Changes to a nanobody facing immunity protein 27 from Flavobacterium

The target is immunity protein 27 of a polymorphic toxin system from Flavobacterium; the sequence may be only one domain of it. Immunity proteins of this kind protect a cell from its own or its siblings' toxins.

Target: MKFNIELKSDENLLIGSWKMDGGKVVVDEVCERIEKLKDNYLKKVTVDKSGWEILYQDPKDKRYWLLFYSNSEYHGGSAPTLKMITQTEVTEKFGLLK

The binder is a nanobody, numbered sequentially along the chain shown, not by an antibody scheme.

Starting design: QVQLQESGGGLVQPGGSLRLSCAASGDTDIINFMGWYRQAPGHQRELVAVKLNEIKALYTESVKGRFTISRDNARKMVYLQMNSLKPEDTAVYYCNAMRVLRTPSGIRLEHYWGQGTQVTVSS

Computed backbone of the complex, before any changes:
Amino acid sequence: MKFNIELKSDENLLIGSWKMDGGKVVVDEVCERIEKLKDNYLKKVTVDKSGWEILYQDPKDKRYWLLFYSNSEYHGGSAPTLKMITQTEVTEKFGLLK
Amino acid sequence: QVQLQESGGGLVQPGGSLRLSCAASGDTDIINFMGWYRQAPGHQRELVAVKLNEIKALYTESVKGRFTISRDNARKMVYLQMNSLKPEDTAVYYCNAMRVLRTPSGIRLEHYWGQGTQVTVSS
Repeated sequence: MKFNIELKSDENLLIGSWKMDGGKVVVDEVCERIEKLKDNYLKKVTVDKSGWEILYQDPKDKRYWLLFYSNSEYHGGSAPTLKMITQTEVTEKFGLLK
Repeated sequence: QVQLQESGGGLVQPGGSLRLSCAASGDTDIINFMGWYRQAPGHQRELVAVKLNEIKALYTESVKGRFTISRDNARKMVYLQMNSLKPEDTAVYYCNAMRVLRTPSGIRLEHYWGQGTQVTVSS
């Protein structure tokens, strides 16, 4: 079973964070999973004008997933977040898809 | 460029306390994290604490419960309150700033360093 490289039907939000490992600041396992999902599983659909918010689609269940980085004024806001969004939200953010 | 200036180091007895301060200047808008590293003679520079955001900080295990990192974003300052100091805490303490670089190939950290401030814990 390829549990860590696919998304479960009950998952809707993956929030990456930073941790310490071996005396270094590194990304956590959620960040690593998000990278694997975007590189090996999810299908890239489009990107916003900034290039930093990317729309993906799950090839199995067709759910839409938004990849973004926290844009808070807080300094810990650079880790990736992968969030399931609805078709209405897709249209509002990216317009009509083909 | 980011410039970092530490202060607050000194000589203290075991069990004592010190508060380190670091001021950032220059291109401070690029700074994502600020923290403290230390280097004892004959050892590699090691992470002590980093402030990730207003809520979350990371600490190396040996200082948890004794050291507290805090940050004043408006003044571009980071502080390290060091309590219950031990001789093994003796080191040069370096202020560190980190810039998160997000590229299509991944996430990387760029580090900026101060000149260091000596902390000596001795009887």

All structures here are computed models, and computation alone judged whether each change helps, harms or leaves binding as it was; whether any of these designs really binds is unknown.

In the starting model, the nanobody sits against strand residues of the target, with W18 at the center. F33 in CDR1, L52 in CDR2 and V100, I107 and L109 in CDR3 all rest on W18. L109 also reaches V25, which M98 covers too. Framework residue L47 lies against M20 and G23, and L58 in CDR2 covers K19 and M20. Polar contacts are few: K56 makes an H-bond to S17, and R102 makes one to Y69 while sitting close to K38, a like charge. Each mutant below is built on the running best and compared with it.

Mutant 1. L58M+I107K changes one residue in CDR2 and one in CDR3. It is less likely to bind, by the model, and the starting design stays the running best. Before the change, L58 covers the target's K19 and M20, and I107 lies on W18. The mutant gives no reliable modelled complex, so its new contacts cannot be read. One plausible reason is that K107 puts a charge where a greasy side chain had met an aromatic ring, but the two changes are not separated.

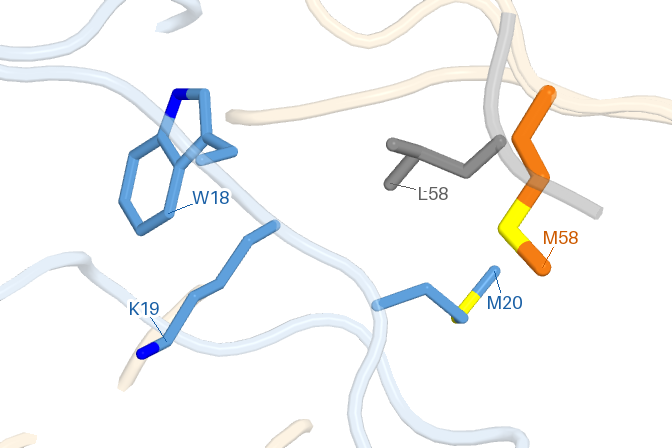
L58M beside the target's W18, K19 and M20, with the old side chain gray, the new one orange and the target's residues blue. Here and below, any dashes link polar atoms that lie close in one sampled model; the discussion ignores those that don't recur across predictions.

Mutant 2. N53Y+I107P alters the middle of CDR2 and the same CDR3 position as before. Computed binding goes up, and both changes are carried forward. N53 only grazes the target's Y74, whereas Y53 lies against G76. P107 keeps the contact with W18 that I107 had and adds V27. The likely reason is more buried surface, since tyrosine is much larger than asparagine and proline is still nonpolar. Which change matters more is not shown.

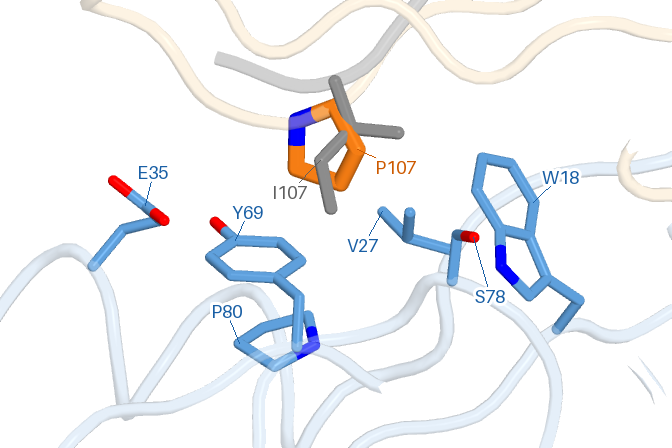
I107P near the target's W18, V27, E35, Y69, S78 and P80.

Mutant 3. F33M+R102K pairs a CDR1 change with one in CDR3. It falls far behind in the prediction, so mutant 2 remains the running best. There, F33 rests on the target's W18 and G77, and R102 lies along W52 and Y69. No dependable complex is modelled for the mutant. Methionine is nonpolar but lacks the flat ring that phenylalanine offers W18, which may be part of the cost; lysine at least keeps arginine's positive charge.

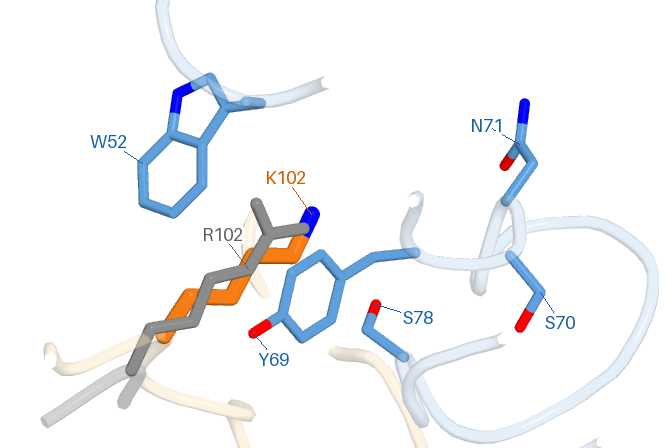
R102K near the target's W52, Y69, S70, N71 and S78.

Mutant 4. L52Q+S105R changes CDR2 and CDR3 together. The calculation disfavors it, and the running best is unchanged. L52 sits on the target's W18, while S105 merely brushes E35. The mutant's complex is not modelled with confidence, so neither new side chain can be placed. Glutamine is polar and probably suits W18 less well than leucine does. R105 could in principle attract E35, but no such contact can be claimed.

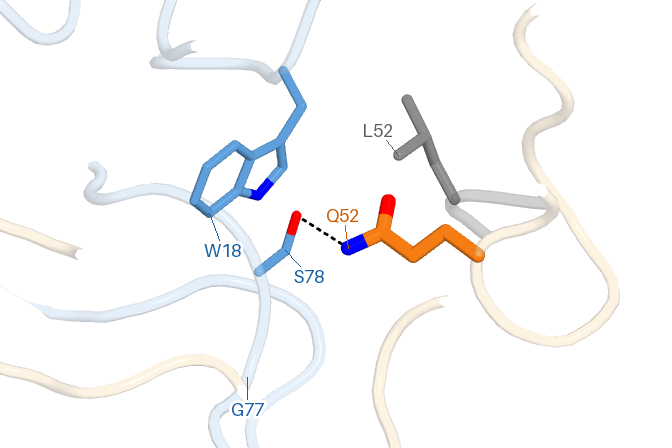
L52Q near the target's W18, G77 and S78.

Mutant 5. L58E+R102K returns to two positions already visited, one in CDR2 and one in CDR3. It comes out ahead in the prediction and becomes the running best. E58 keeps contact with the target's M20 but gives up K19, and K102 holds the same two partners as R102, W52 and Y69. Elsewhere, L47 now reaches G23 and K24 and V50 reaches V25, while K56 loses its H-bond to S17 and P107 its contact with V27. An acid may suit a surface that carries K19 and K24, though no salt bridge is modelled. The gain belongs to the pair.

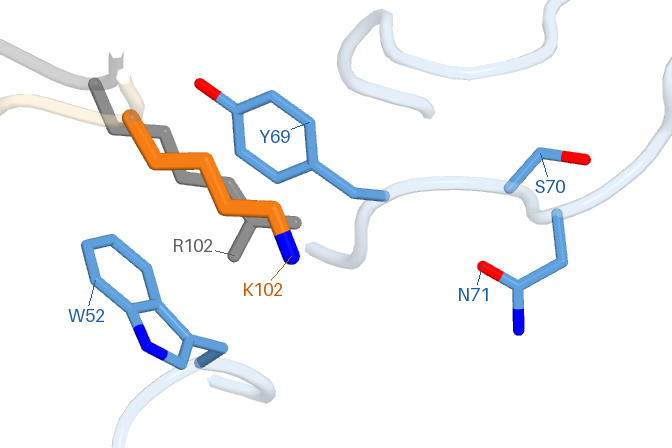
R102K near the target's W52, Y69, S70 and N71.

Mutant 6. N32D+R108T changes CDR1 and the far part of CDR3. By the model it is more likely to bind, and both changes are kept. D32 retains the H-bond that N32 makes to the target's S78 and also packs against that residue. At 108, arginine and threonine alike only skim W18. Two contacts disappear elsewhere, L52 with V25 and Y53's packing on W18. The closer fit at S78 may help, but these small shifts do not fully account for the result.

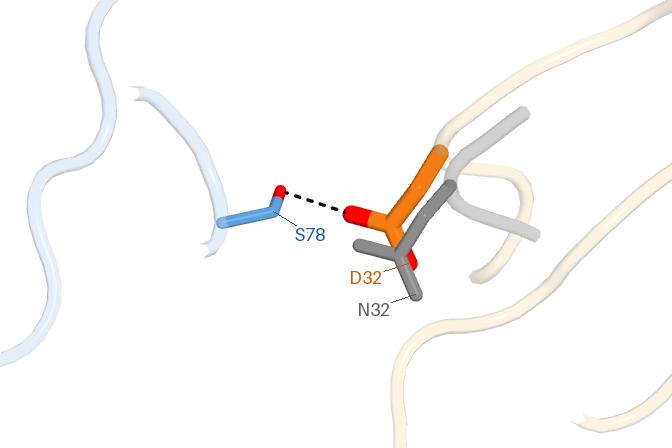
N32D beside the target's S78.

Mutant 7. L52Y+V100T alters two residues that both touch the target's W18, one in CDR2 and one in CDR3. Computed binding goes down sharply, and mutant 6 stays the running best. Locally the mutant looks well connected: Y52 still covers W18 and K19 and adds an H-bond to the backbone of M20, while T100 gains H-bonds to S78 and to the backbone of G77. Yet D32 loses its H-bond to S78, and Y53 loses those to S17 and the backbone of W18. Perhaps the bulkier Y52 disturbs its neighbors; new H-bonds alone do not rescue the prediction.

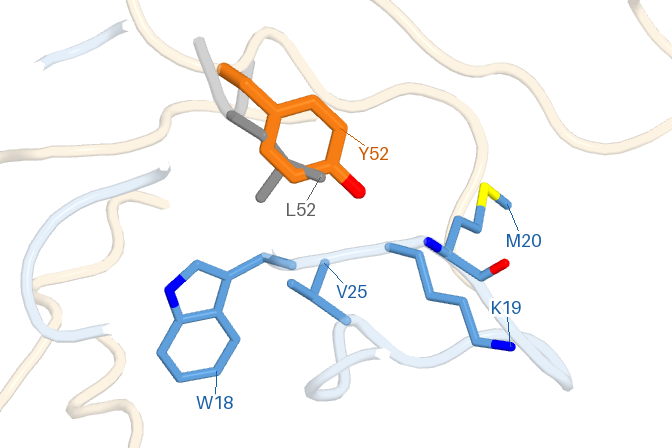
L52Y near the target's W18, K19, M20 and V25.

Mutant 8. Y53N+S105G puts asparagine back at 53 and trims a CDR3 side chain. It is strongly disfavored by the calculation and is set aside. In the running best, Y53 makes H-bonds to the target's S17 and to the backbones of W18 and G77, and packs along E73, Y74, G76 and G77. N53 only skims Y74 and H75. The H-bond between the backbones of E54 and E73 is lost as well, as is the one from P104's backbone to K38. The small side chain probably cannot span what tyrosine spans. Residue 105 grazes E35 either way.

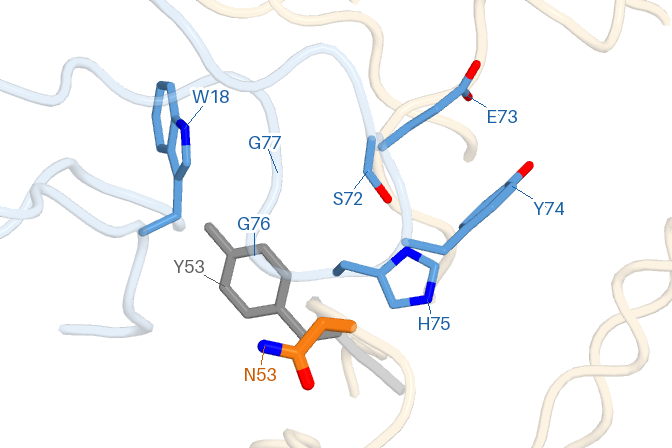
Y53N near the target's W18, S72, E73, Y74, H75, G76 and G77.

Mutant 9. T108V+L109I makes two modest changes side by side in CDR3. Even so, it drops far behind in the prediction, and the running best holds. I109 touches the same target residues as L109, W18 and V25, and V108 loses only a glancing contact with W18. The visible losses lie elsewhere: D32's H-bond to S78, and Y53's H-bond to the backbone of G77 along with its packing on E73. Isoleucine is branched nearer the backbone than leucine, so it may fill this spot differently, but the contacts do not explain so large a drop.

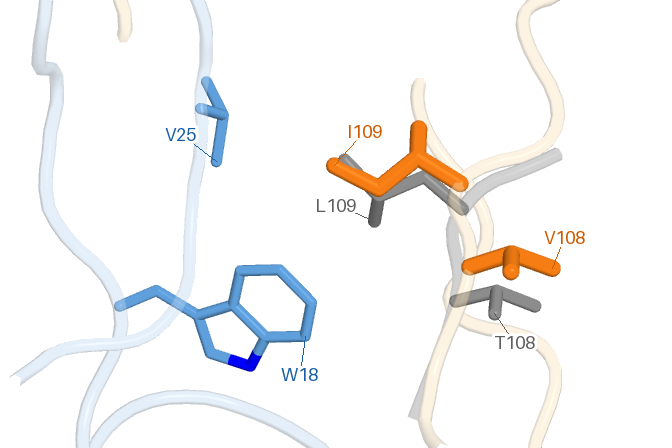
L109I and T108V near the target's W18 and V25.

Mutant 10. D32H+G106P changes CDR1 and a glycine in CDR3. By the model it is much less likely to bind, so neither change is kept. H32 still makes an H-bond to the target's S78 but no longer packs on it. P106 leans on E35, and S105 gains an H-bond to that same residue. Against this, Y53 loses Y74 and the backbone of G77, and E54 loses its backbone H-bond with E73. Proline is stiffer than glycine and may force the loop into a poorer shape, though the effect of H32 is not separated.

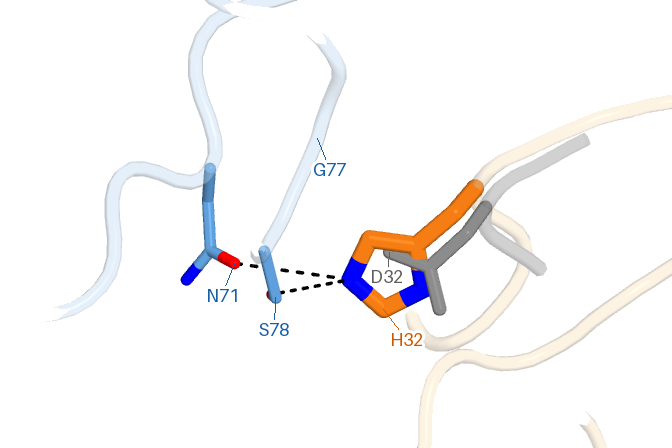
D32H near the target's N71, G77 and S78.

Mutant 11. Y53R+S105H tries a long basic residue in CDR2 and a ring in CDR3. The outcome is a large fall in computed binding, and mutant 6 remains the running best. R53 keeps only the packing on the target's E73; all three of Y53's H-bonds go, together with its contacts to Y74, G76 and G77. E54 also loses its backbone H-bond with E73 and its packing on Y74. Opposite charge near E73 does not appear to make up for the lost tyrosine. H105, like S105, hardly meets E35.

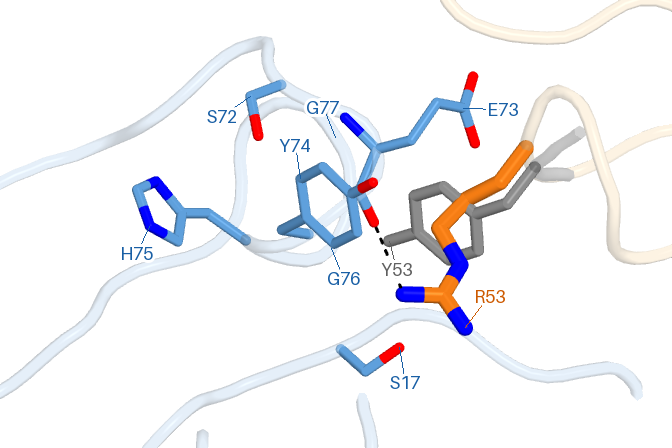
Y53R near the target's S17, S72, E73, Y74, H75, G76 and G77.

Mutant 12. K102F+G106E changes two CDR3 positions. The prediction places it far behind, and the running best is untouched. K102 lies against the target's W52 and Y69, and G106 just touches E35 and Y69. No trustworthy complex emerges for the mutant, so the new contacts are unknown. An acid at 106 would stand near E35, and that like charge is a plausible cost; F102 may contribute too.

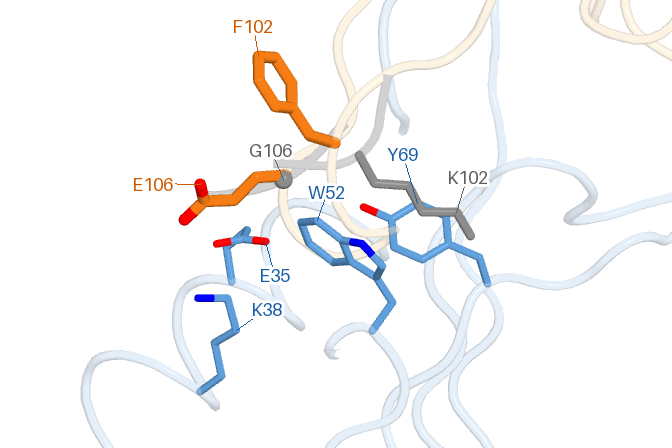
K102F and G106E laid onto the earlier design's pose, near the target's E35, K38, W52 and Y69.

Mutant 13. E54S+K56Q changes two neighboring parts of CDR2. It is heavily disfavored by the calculation, and both original residues stay. E54 sits close to the target's E73, a like charge, yet it shares a backbone-to-backbone H-bond with that residue and packs on Y74. S54 has no lasting contact at all. Q56 skims W18, where K56 makes an H-bond to its backbone. Removing the like charge brings no visible benefit, probably because the shorter serine gives up packing as well.

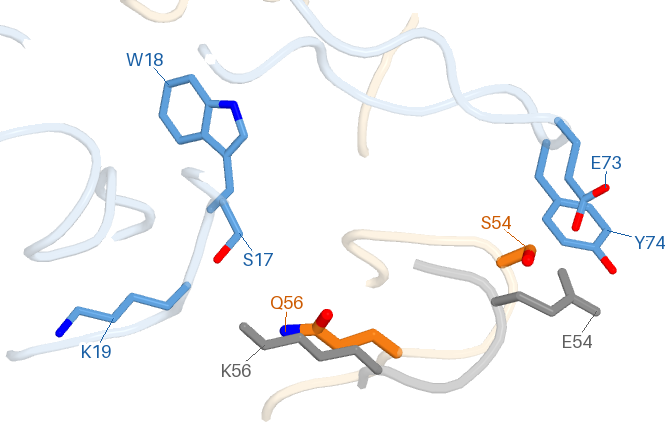
E54S and K56Q near the target's S17, W18, K19, E73 and Y74.

Mutant 14. Y53F+S105N keeps an aromatic ring at 53 but removes its hydroxyl, and enlarges the polar residue at 105. Computed binding again falls by a large margin, leaving the running best in place. F53 still packs on the target's E73 and G76, but the H-bonds to S17 and to the backbones of W18 and G77 are gone, as is E54's backbone H-bond with E73. Phenylalanine cannot make side-chain H-bonds, which is the likeliest reason. N105 grazes E35 much as serine does.

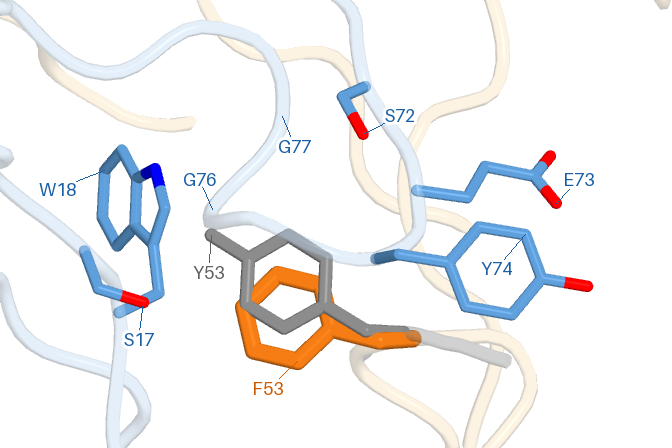
Y53F near the target's S17, W18, S72, E73, Y74, G76 and G77.

Mutant 15. Y59W+L109F enlarges one residue in CDR2 and one in CDR3. It trails far behind in the prediction and is not carried forward. Y59 only skims the target's M20, whereas L109 is settled against W18 and V25. With no reliable complex modelled, neither new ring can be located. Phenylalanine is larger than leucine and may be too big for the space beside W18, but W59 could be responsible instead.

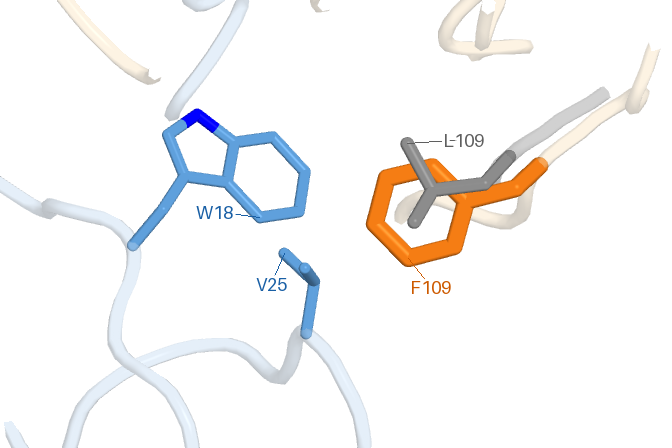
L109F near the target's W18 and V25.

Mutant 16. D32N+Y53N restores the starting residues in CDR1 and CDR2 while leaving the other accepted changes alone. By the model, binding becomes far less likely, and the running best keeps D32 and Y53. N32 still makes its H-bond to the target's S78 but loses the packing there. N53 merely skims E73 and G76, without any of tyrosine's H-bonds. F33 gains V25 and G76, while P107 loses P80. The shrunken contact at 53 is the more visible loss, though the pair cannot be split.

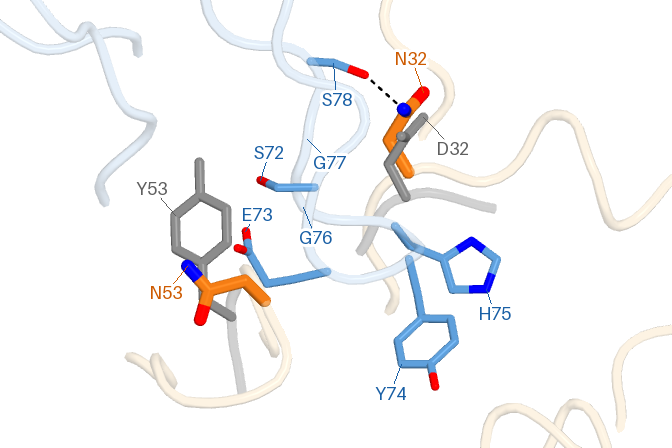
Y53N and D32N near the target's S72, E73, Y74, H75, G76, G77 and S78.

Mutant 17. K102F+S105K moves the positive charge in CDR3 from 102 to 105. The calculation disfavors it by a wide margin, and mutant 6 still leads. F102 packs more broadly than K102, reaching the target's G76 and S78 besides W52 and Y69. K105 finds no stable partner, not even E35. Meanwhile D32 loses its H-bond to S78, and Y53 loses S17 and E73. Greater bulk at 102 may push nearby contacts apart; more packing at one position does not mean a better predicted interface.

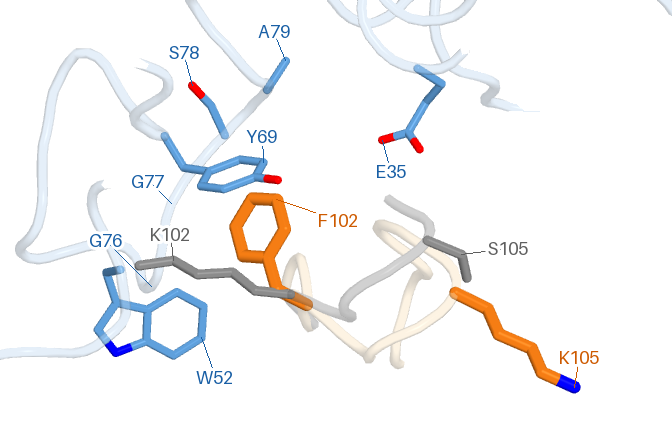
K102F and S105K near the target's E35, W52, Y69, G76, G77, S78 and A79.

Mutant 18. V50P+Y53V changes the start and middle of CDR2. It is far less likely to bind, according to the model, and is dropped. V50 covers the target's M20 and V25, and Y53 holds its wide set of contacts from S17 to G77. The mutant has no complex that can be trusted. Valine lacks both the ring and the hydroxyl of tyrosine, a likely loss, and the rigid proline at 50 may add to it.

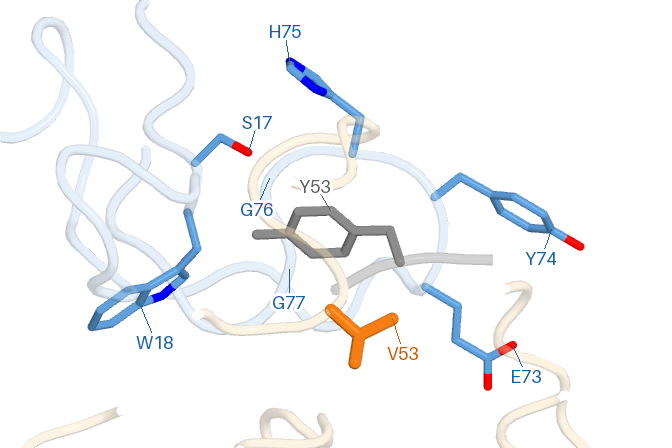
Y53V laid onto the earlier design's pose, near the target's S17, W18, E73, Y74, H75, G76 and G77.

Mutant 19. E58I+K102W replaces both charged residues introduced in mutant 5 with large nonpolar ones. Computed binding drops steeply, and the running best stands. E58 rests on the target's M20, and K102 on W52 and Y69. Once more the modelled complex is too uncertain to show where the new side chains go. Losing two charged groups at a partly polar surface may be costly, and W102 is also much bulkier than lysine.

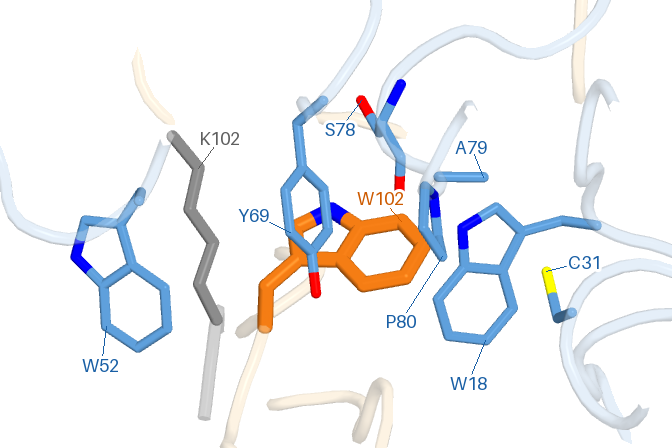
K102W laid onto the earlier design's pose, near the target's W18, C31, W52, Y69, S78, A79 and P80.

The overall best is therefore mutant 6, predicted to bind far better than the starting design. It carries six changes: N32D, N53Y, L58E, R102K, I107P and R108T.

Final design: QVQLQESGGGLVQPGGSLRLSCAASGDTDIIDFMGWYRQAPGHQRELVAVKLYEIKAEYTESVKGRFTISRDNARKMVYLQMNSLKPEDTAVYYCNAMRVLKTPSGPTLEHYWGQGTQVTVSS

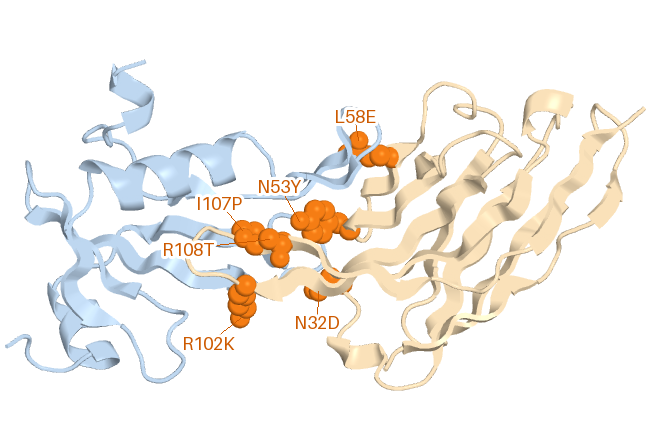
The whole final complex, with the target pale blue, the binder pale orange and the side chains that differ from the start shown as orange spheres.

What this target wants from a binder, as far as the predictions favor anything, is a nonpolar core around its W18 with a well-anchored tyrosine at the edge. Position 53 gives the clearest lesson. Tyrosine there combines packing on E73, Y74, G76 and G77 with H-bonds to S17 and the backbones of W18 and G77. Asparagine, arginine, phenylalanine and valine all fare far worse, although each came with a second change.

The core needs nonpolar side chains of fitting shape. The predictions favor F33, L52 and L109 on W18, supported by V50 on M20 and V25, and by V100 on W18 and S78. Glutamine or tyrosine at 52, and isoleucine or phenylalanine at 109, belong to losing pairs. So does methionine at 33, whose partner R102K later appears in a winning pair, which points toward F33 without proving it. Proline suits 107, where it meets W18, Y69 and P80; lysine there belongs to a losing pair.

Around this core, charge seems welcome in particular places. Aspartate at 32 meets S78, glutamate at 58 touches M20, and lysine at 102 lies along W52 and Y69. The pairs with methionine or isoleucine at 58, or with phenylalanine or tryptophan at 102, all lose. E54 and K56 are best left alone, since their joint replacement costs both backbone-linked H-bonds. Residue 105 barely meets the target, and its own effect remains unresolved.

What to avoid, then, is trading Y53 for anything smaller or unable to make its H-bonds, putting polar groups against W18, and adding bulk merely to gain contacts. Several losing mutants gain a contact at the changed residue while D32, Y53 or E54 lose theirs, so the whole interface has to be judged together.